# Designing a minibinder against a ribonuclease P protein

An arginine at the start of a helix marks the site studied here, on the ribonuclease P protein component of Prosthecochloris. More arginines and lysines surround a hydrophobic patch beside it. The binder is a helical protein of 79 residues.

Target sequence: MNQVIRNTLGKNEILRGRKQIAGLFASGKSFRRGILRILYTSVNRRDDDTLQDAAQVLFVVSKRAVPRATRRNRIRRLMREAYRHEKSSAVACARSLARKSGKSLCMALIYTGRTGSALSVDMLRKEINGLLEDVIRNLDAENDQDCRNAESP

Starting binder: SLREELEELFDKAEEEASSGESSSAARFVHSFTKLLSESEEEIDVKGLEKALEQVWRKFGGNSEEVDSLFMLVEEFDDD

A model of the two together, with the target as the first chain:
């Protein structure tokens, strides 16, 4: 049963399509806060994507910024944990977008800090919360503009 | 192929840079990132990483766009 969906990050919430990831990097909009950056875009859902959530995310830690793989994996785990706690408003926004327009929200959370930065889940939660609110605000603005431009005058 | 397209775009960017064109690196990054997003071809991650080291040597550290392209290809590598 669906007992603790928000305490885990399900496979249906992970962005994994290579074309979608490349498209996100090519055309995604960006916000930066502290040691994190977010890319986001919306894409049309297909019928065979019913197993994927309306909000999909990946976590990026560059080899150039953090050369050791074990440290990159730890940073990714901390980012995932922080996102899990903060995602609810963005997921709700994405589900509304999917109902109204048939689009999914695709995001990448990118670590932009240095290899020696002290990290905590609480610090990352604050930054991720701000980034997700920035995305929600822009999606709301885009829908309002799209609604005005796409609706009959 | 992606590798052939990459080589053509890179050759163009090098020629533009040699003639003094200041936006050649940004144009290369934009064009290749778009090509990756639209490609039907299976992606050779190791080949692309090697090609990107050539880009870094020629344009290294010049823009957020070059850095983003490295991040994109590294994501395909999936450490």
């Amino acid at each position: 049963m669906n007992q603790v969906i928000r305490n885990t990050l399900g496979k249906n919430e992970i962005l994994r399509g290579r074309k979608q990831i490349a498209g996100l990097f090519a055309s995604g909009k960006s916000f930066r806060r502290g040691i994190l950056r977010i890319l986001y875009t919306s894409v049309n859902r297909r019928d065979d994507d019913t197993l994927q959530d309306a909000a999909q995310v990946l976590f990026v830690v560059s080899k150039r910024a953090v050369p050791r793989a074990t440290r990159r994996n730890r940073i990714r785990r901390l980012m995932r944990e922080a996102y899990r706690h903060e995602k609810s408003s963005a997921v709700a926004c994405a589900r509304s977008l999917a109902r109204k327009s048939g689009k999914s929200l695709c995001m990448a959370l990118i670590y932009t800090g240095r290899t020696g930065s002290a990290l905590s889940v609480d610090m990352l939660r604050k930054e991720i919360n701000g980034l997700l609110e920035d995305v929600i605000r822009n999606l709301d603005a885009e829908n309002d503009q799209d609604c005005r431009n796409a609706e009959s005058p | 192929s992606l590798r052939e397209e990459l080589e053509e775009l890179f050759d163009k960017a090098e020629e533009e840079a040699s003639s003094g064109e200041s936006s050649s690196a940004a144009r290369f990054v934009h064009s290749f990132t778009k090509l990756l997003s639209e490609s039907e071809e299976e992606i050779d991650v190791k080949g692309l990483e090697k090609a990107l080291e050539q880009v870094w040597r020629k344009f290294g550290g010049n823009s957020e766009e070059v850095d983003s392209l490295f991040m994109l290809v590294e994501e395909f590598d999936d450490d």

All structures and binding outcomes here are computed, not measured. Each variant is made from the reference, the best design so far, and is dropped unless it replaces it. Residues are the binder's unless labelled as the target's.

## 1. K34W and S39D

K34, in helix 2, grazes target A26, and loop residue S39 grazes target K19. If the binder undergoes K34W and S39D, its complex is predicted to form less readily. No reliable pose emerges, and the added bulk cannot be separated from the added charge.

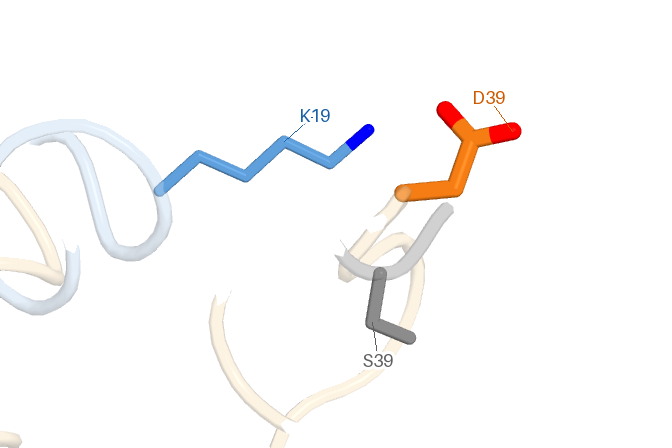
S39D near target K19, overlaid on the earlier pose, with the old side chain gray, the new one orange and target residues blue. Dashes in these pictures mark polar contacts in a single prediction; the description keeps to bonds found in a majority of the models.

## 2. G61T

G61 lies in a loop, without steady target contact. Judged against the reference, G61T confers essentially no change in predicted binding, so the reference stays. Threonine also makes no lasting contact, which probably explains the tolerance.

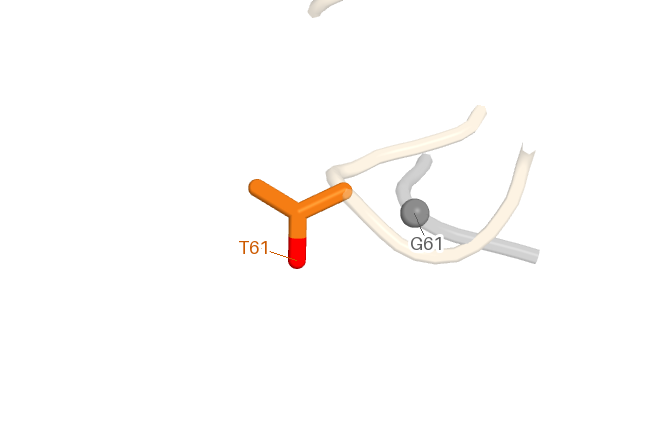
G61T, with no target residue close enough to draw.

## 3. S37N

S37, in helix 2, rests against target A22. The S37N mutant should bind less avidly than the reference. Its placement becomes uncertain, perhaps because asparagine is too large where the two helices meet.

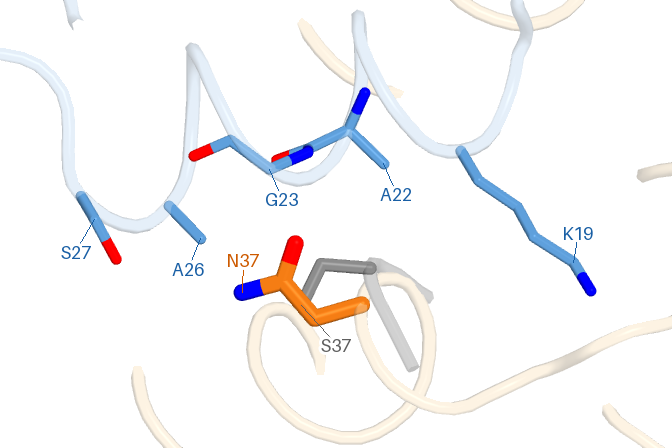
S37N overlaid on the earlier pose, with target K19, A22, G23, A26 and S27.

## 4. V29A and E65K

Neither V29 in helix 2 nor E65 in helix 4 holds a target contact. With V29A and E65K, the complex is expected to form more readily, and this becomes the reference. The new residues do not engage the target either, but L36 and E41 gain backbone hydrogen bonds to target R18. The effect seems indirect.

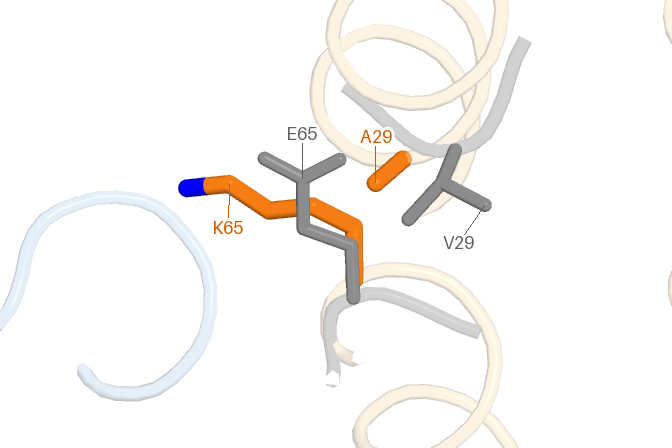
V29A and E65K, with no target residue in drawing range.

## 5. D67Q and E74Q

In helix 4, D67 forms a salt bridge with target R64. E74 lies against target S62 and K63 and hydrogen-bonds to the latter's backbone. Together, D67Q and E74Q improve predicted binding and are kept.

Q74 retains those contacts and adds a hydrogen bond to the backbone of target V61. An amide can donate as well as accept hydrogen bonds, which may outweigh two losses: Q67 has no steady partner, and E64 gives up a salt bridge to target R37.

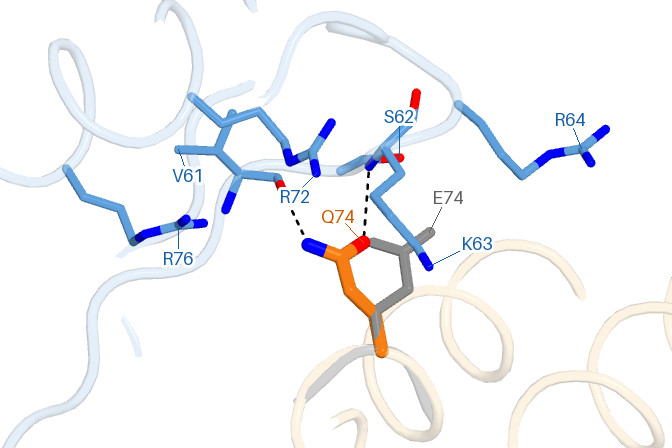
E74Q with target V61, S62, K63, R64, R72 and R76.

## 6. Q67A, M71H and L72N

Along helix 4, Q67 is free of the target, M71 covers target V60, S62 and I110, and L72 covers target I21, A22 and F25. The Q67A/M71H/L72N mutant should bind far less avidly. No dependable pose remains. Polar groups on the hydrophobic patch are the likely cause, though no mutation is tested alone.

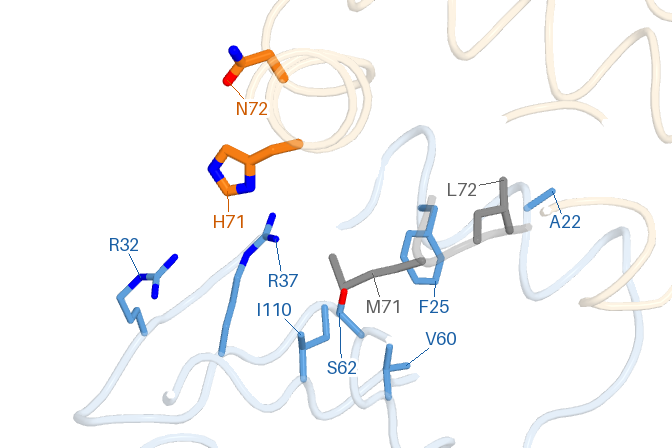
M71H and L72N overlaid on the earlier pose, with target A22, F25, R32, R37, V60, S62 and I110.

## 7. E41R and E53F

Loop residue E41 has a backbone hydrogen bond to target R18, and E53 in helix 3 pairs with target R64. With E41R and E53F, the complex is predicted to form far less readily. R41 only brushes target R18, and F53 has no steady contact. Removing two acids and adding a base plausibly clashes with this positive surface.

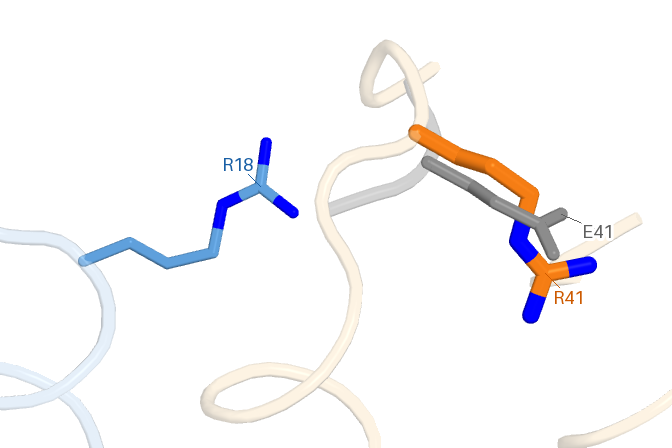
E41R beside target R18.

## 8. D77M

D77, late in helix 4, forms a salt bridge with target K63. Against the reference, D77M greatly diminishes predicted binding, leaving no trustworthy pose. Methionine cannot pair with lysine, but the lost bridge may be only part of the explanation.

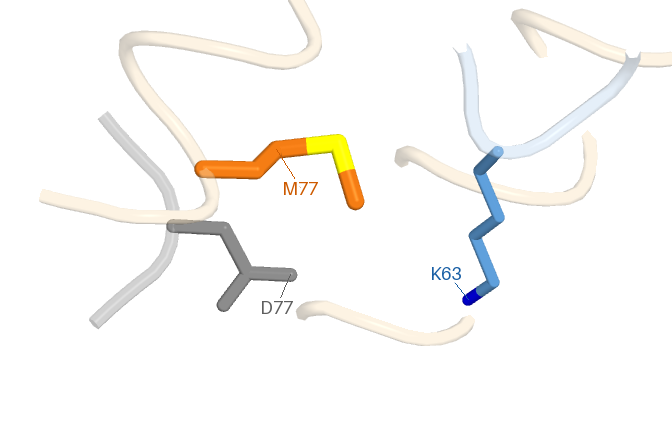
D77M beside target K63.

## 9. F76W

F76, in helix 4, leans on target R18 and I21. The F76W mutant should bind much less avidly. It cannot be placed with confidence, suggesting that the larger indole ring does not fit here.

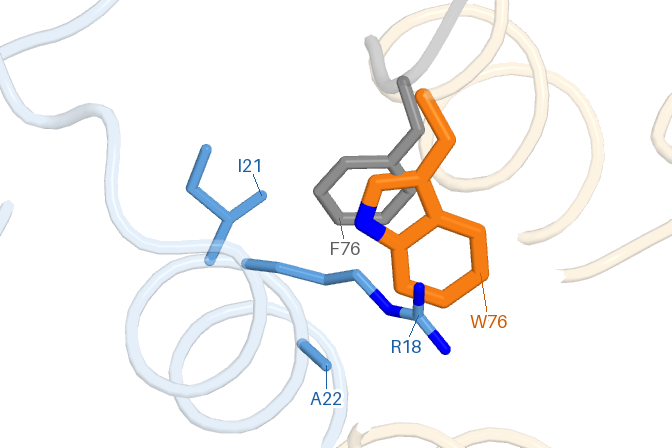
F76W with target R18, I21 and A22.

## 10. S39D and F70W

S39 now makes a backbone hydrogen bond to target R18, while F70 in helix 4 lies against target R64. If the binder undergoes S39D and F70W, its complex is expected to form far less readily. The pose is unresolved. S39D also features in variant 1, but tryptophan accompanies it both times, so the blame is unclear.

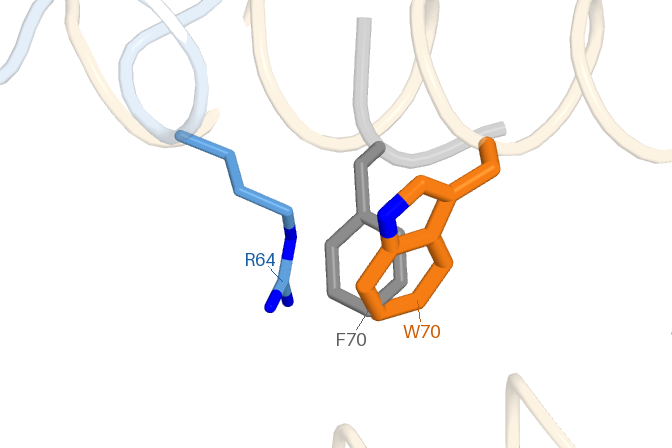
F70W beside target R64.

## 11. F76I

F76 contacts target R18 and I21. Judged against the reference, F76I improves predicted binding and is carried forward.

I76 keeps only the contact with target R18. However, E75 now reaches target V60, and D79 meets target I21 and hydrogen-bonds to the backbone of target G17. A smaller side chain may let the helix end settle closer, consistent with the tryptophan result. D77 loses its bridge to target K63, so that bridge alone seems not to explain variant 8.

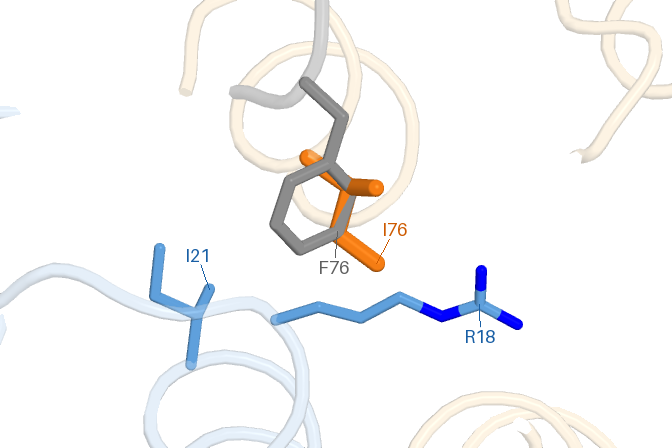
F76I with target R18 and I21.

## 12. E64W and F70Y

In this reference, E64 in helix 4 has no steady partner and F70 touches target R64. The E64W/F70Y mutant should bind less avidly. W64 packs against target R37 and I110, Y70 stays on target R64, and S68 reaches target F25, while D79 leaves target I21. The extra packing may not repay losing an acid near target arginines.

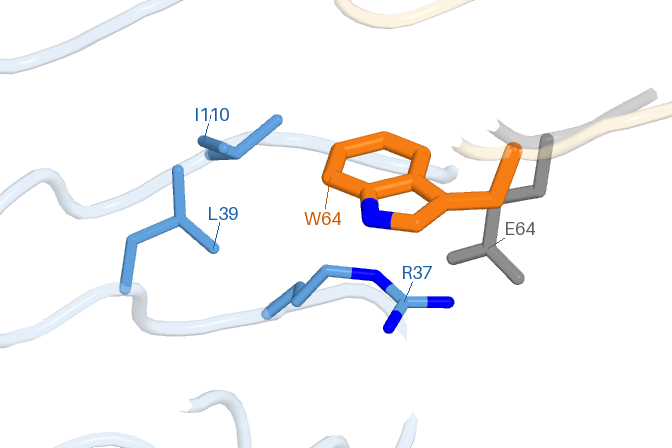
E64W with target R37, L39 and I110.

## 13. T33M, E75A and D79Q

T33 in helix 2 touches target A26, and E75 in helix 4 sits on target L58 and V60. Terminal D79 contacts target G17 and I21. With T33M, E75A and D79Q, the complex is predicted to form more readily, giving a new reference.

M33 spans target F25 and A26, as M71 loses contact with that phenylalanine. A75 only skims target I21 and L58. Q79 keeps the hydrogen bond to the target G17 backbone and the packing on target I21, and E40 regains a salt bridge to target K19. Covering hydrophobic surface and taking charge off it could both contribute.

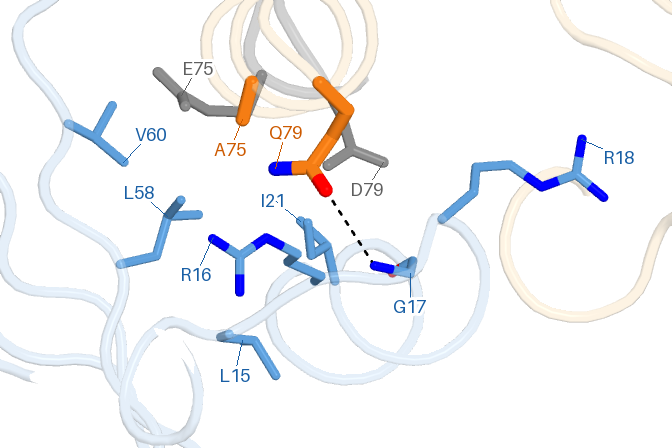
D79Q and E75A with target L15, R16, G17, R18, I21, L58 and V60.

## 14. Q74T and Q79Y

Q74 hydrogen-bonds to the target backbone at V61 and K63, and Q79 does so at target G17. Q74T with Q79Y sharply diminishes predicted binding.

T74 hardly reaches its former partners. Y79 moves onto target I14 and L58 and bonds to the backbone of target F59. New salt bridges, E49 to target K63 and D78 to target R76, apparently cannot replace the two glutamines.

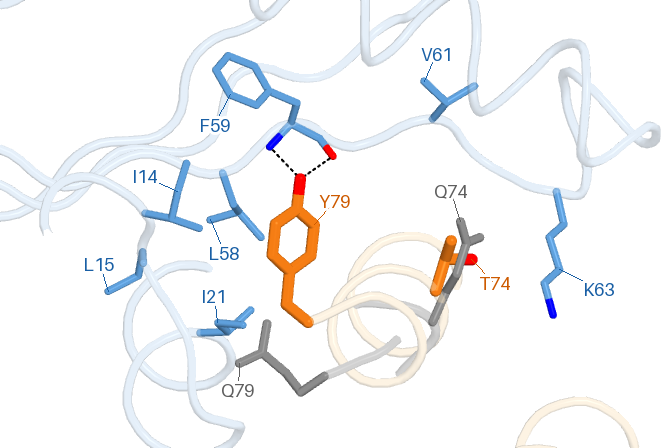
Q79Y and Q74T with target I14, L15, I21, L58, F59, V61 and K63.

## 15. Q74H

Besides its two hydrogen bonds, Q74 packs against target S62 and K63. The Q74H mutant should bind less avidly. Histidine still touches target K63 but makes neither bond, which suggests that glutamine's reach and amide geometry matter.

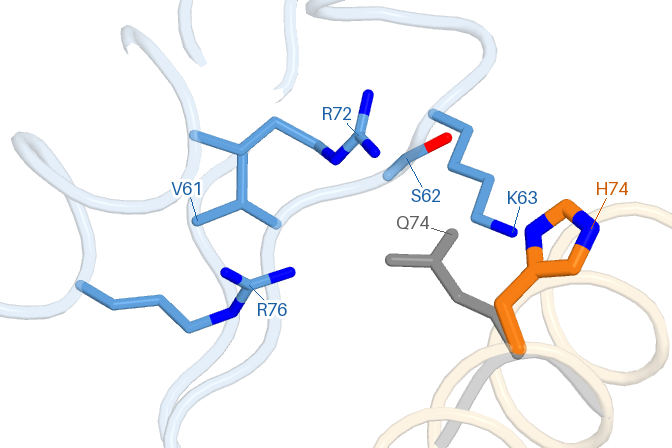
Q74H with target V61, S62, K63, R72 and R76.

## 16. L36F, E40D and E42S

L36 in helix 2 lightly touches target R18 and A22. In the following loop, E40 pairs with target K19 and E42 grazes target R18. With L36F, E40D and E42S, the complex is expected to form less readily.

F36 packs against target R18 and bonds to it through the backbone, while D40 and S42 only brush it. M71 and I76 regain target F25 and I21, respectively. The shorter acid's lost salt bridge may outweigh these gains.

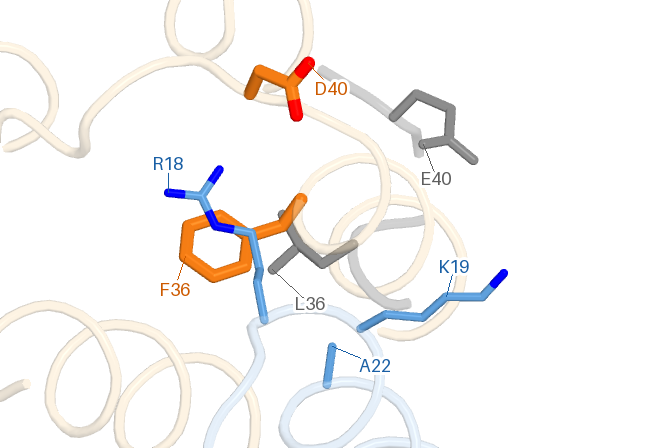
L36F and E40D with target R18, K19 and A22.

## 17. S37A, L69A and D78E

S37 rests on target A22, while L69 and D78 in helix 4 have no steady target contact. Together, S37A, L69A and D78E improve predicted binding and are adopted.

A37 stays on target A22, fitting a need for a small residue, and A69 remains uninvolved. The longer E78 forms a salt bridge with target R76, and E49 gains one with target K63, though W56 leaves target R64. The new charge pairs are plausible contributors.

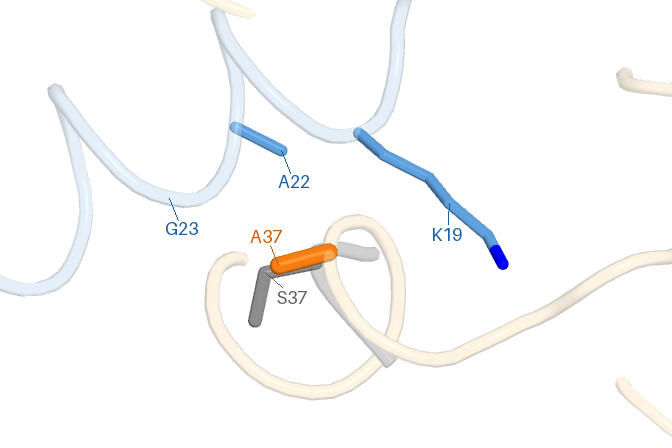
S37A with target K19, A22 and G23.

## 18. H30E and E49D

H30 in helix 2 grazes target A26, and E49 in helix 3 pairs with target K63. The H30E/E49D mutant should bind less avidly. Neither new residue holds a target contact, and S39 loses its backbone bond to target R18, although W56 returns to target R64. Aspartate is probably too short to reach the lysine.

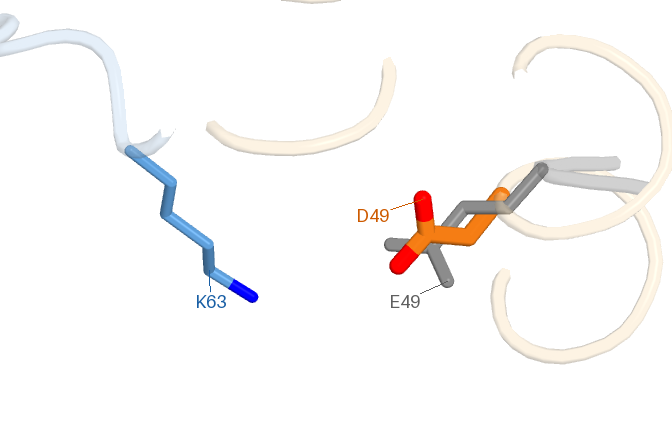
E49D beside target K63.

## What the target favors

Variant 17 is the best design overall, with a confidently modelled interface and far better predicted binding than the start.

Final binder: SLREELEELFDKAEEEASSGESSSAARFAHSFMKLLAESEEEIDVKGLEKALEQVWRKFGGNSEKVQSAFMLVQAIDEQ

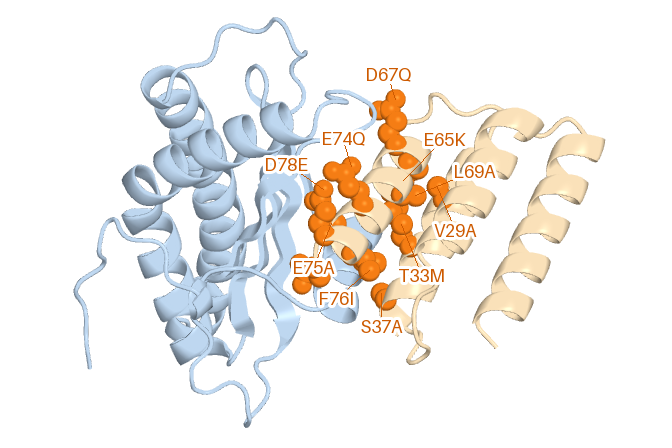
The final complex, with the target pale blue, the binder pale orange and side chains changed from the start as orange spheres.

The predictions favor a nonpolar center: M71 on target V60, S62 and I110, L72 on target I21, A22 and F25, and M33 on target F25 and A26. Position 37 suits a small residue, and position 76 prefers isoleucine to an aromatic ring.

Target R18 takes backbone hydrogen bonds from L36, S39 and E41 and packs against I43 and I76. Glutamines at 74 and 79 suit the target's exposed backbone. Around the rim, E40, E49, E64 and E78 pair with target K19, K63, R32 and R76, respectively, while S68 bonds to target R37 and F70 rests on target R64.

The predictions disfavor extra bulk at 37 or 76, and histidine at 74 or methionine at 77. On evidence from combined mutations, they also disfavor polar residues at 71 and 72, shorter rim acids, and the loss of the acids at 41 and 53.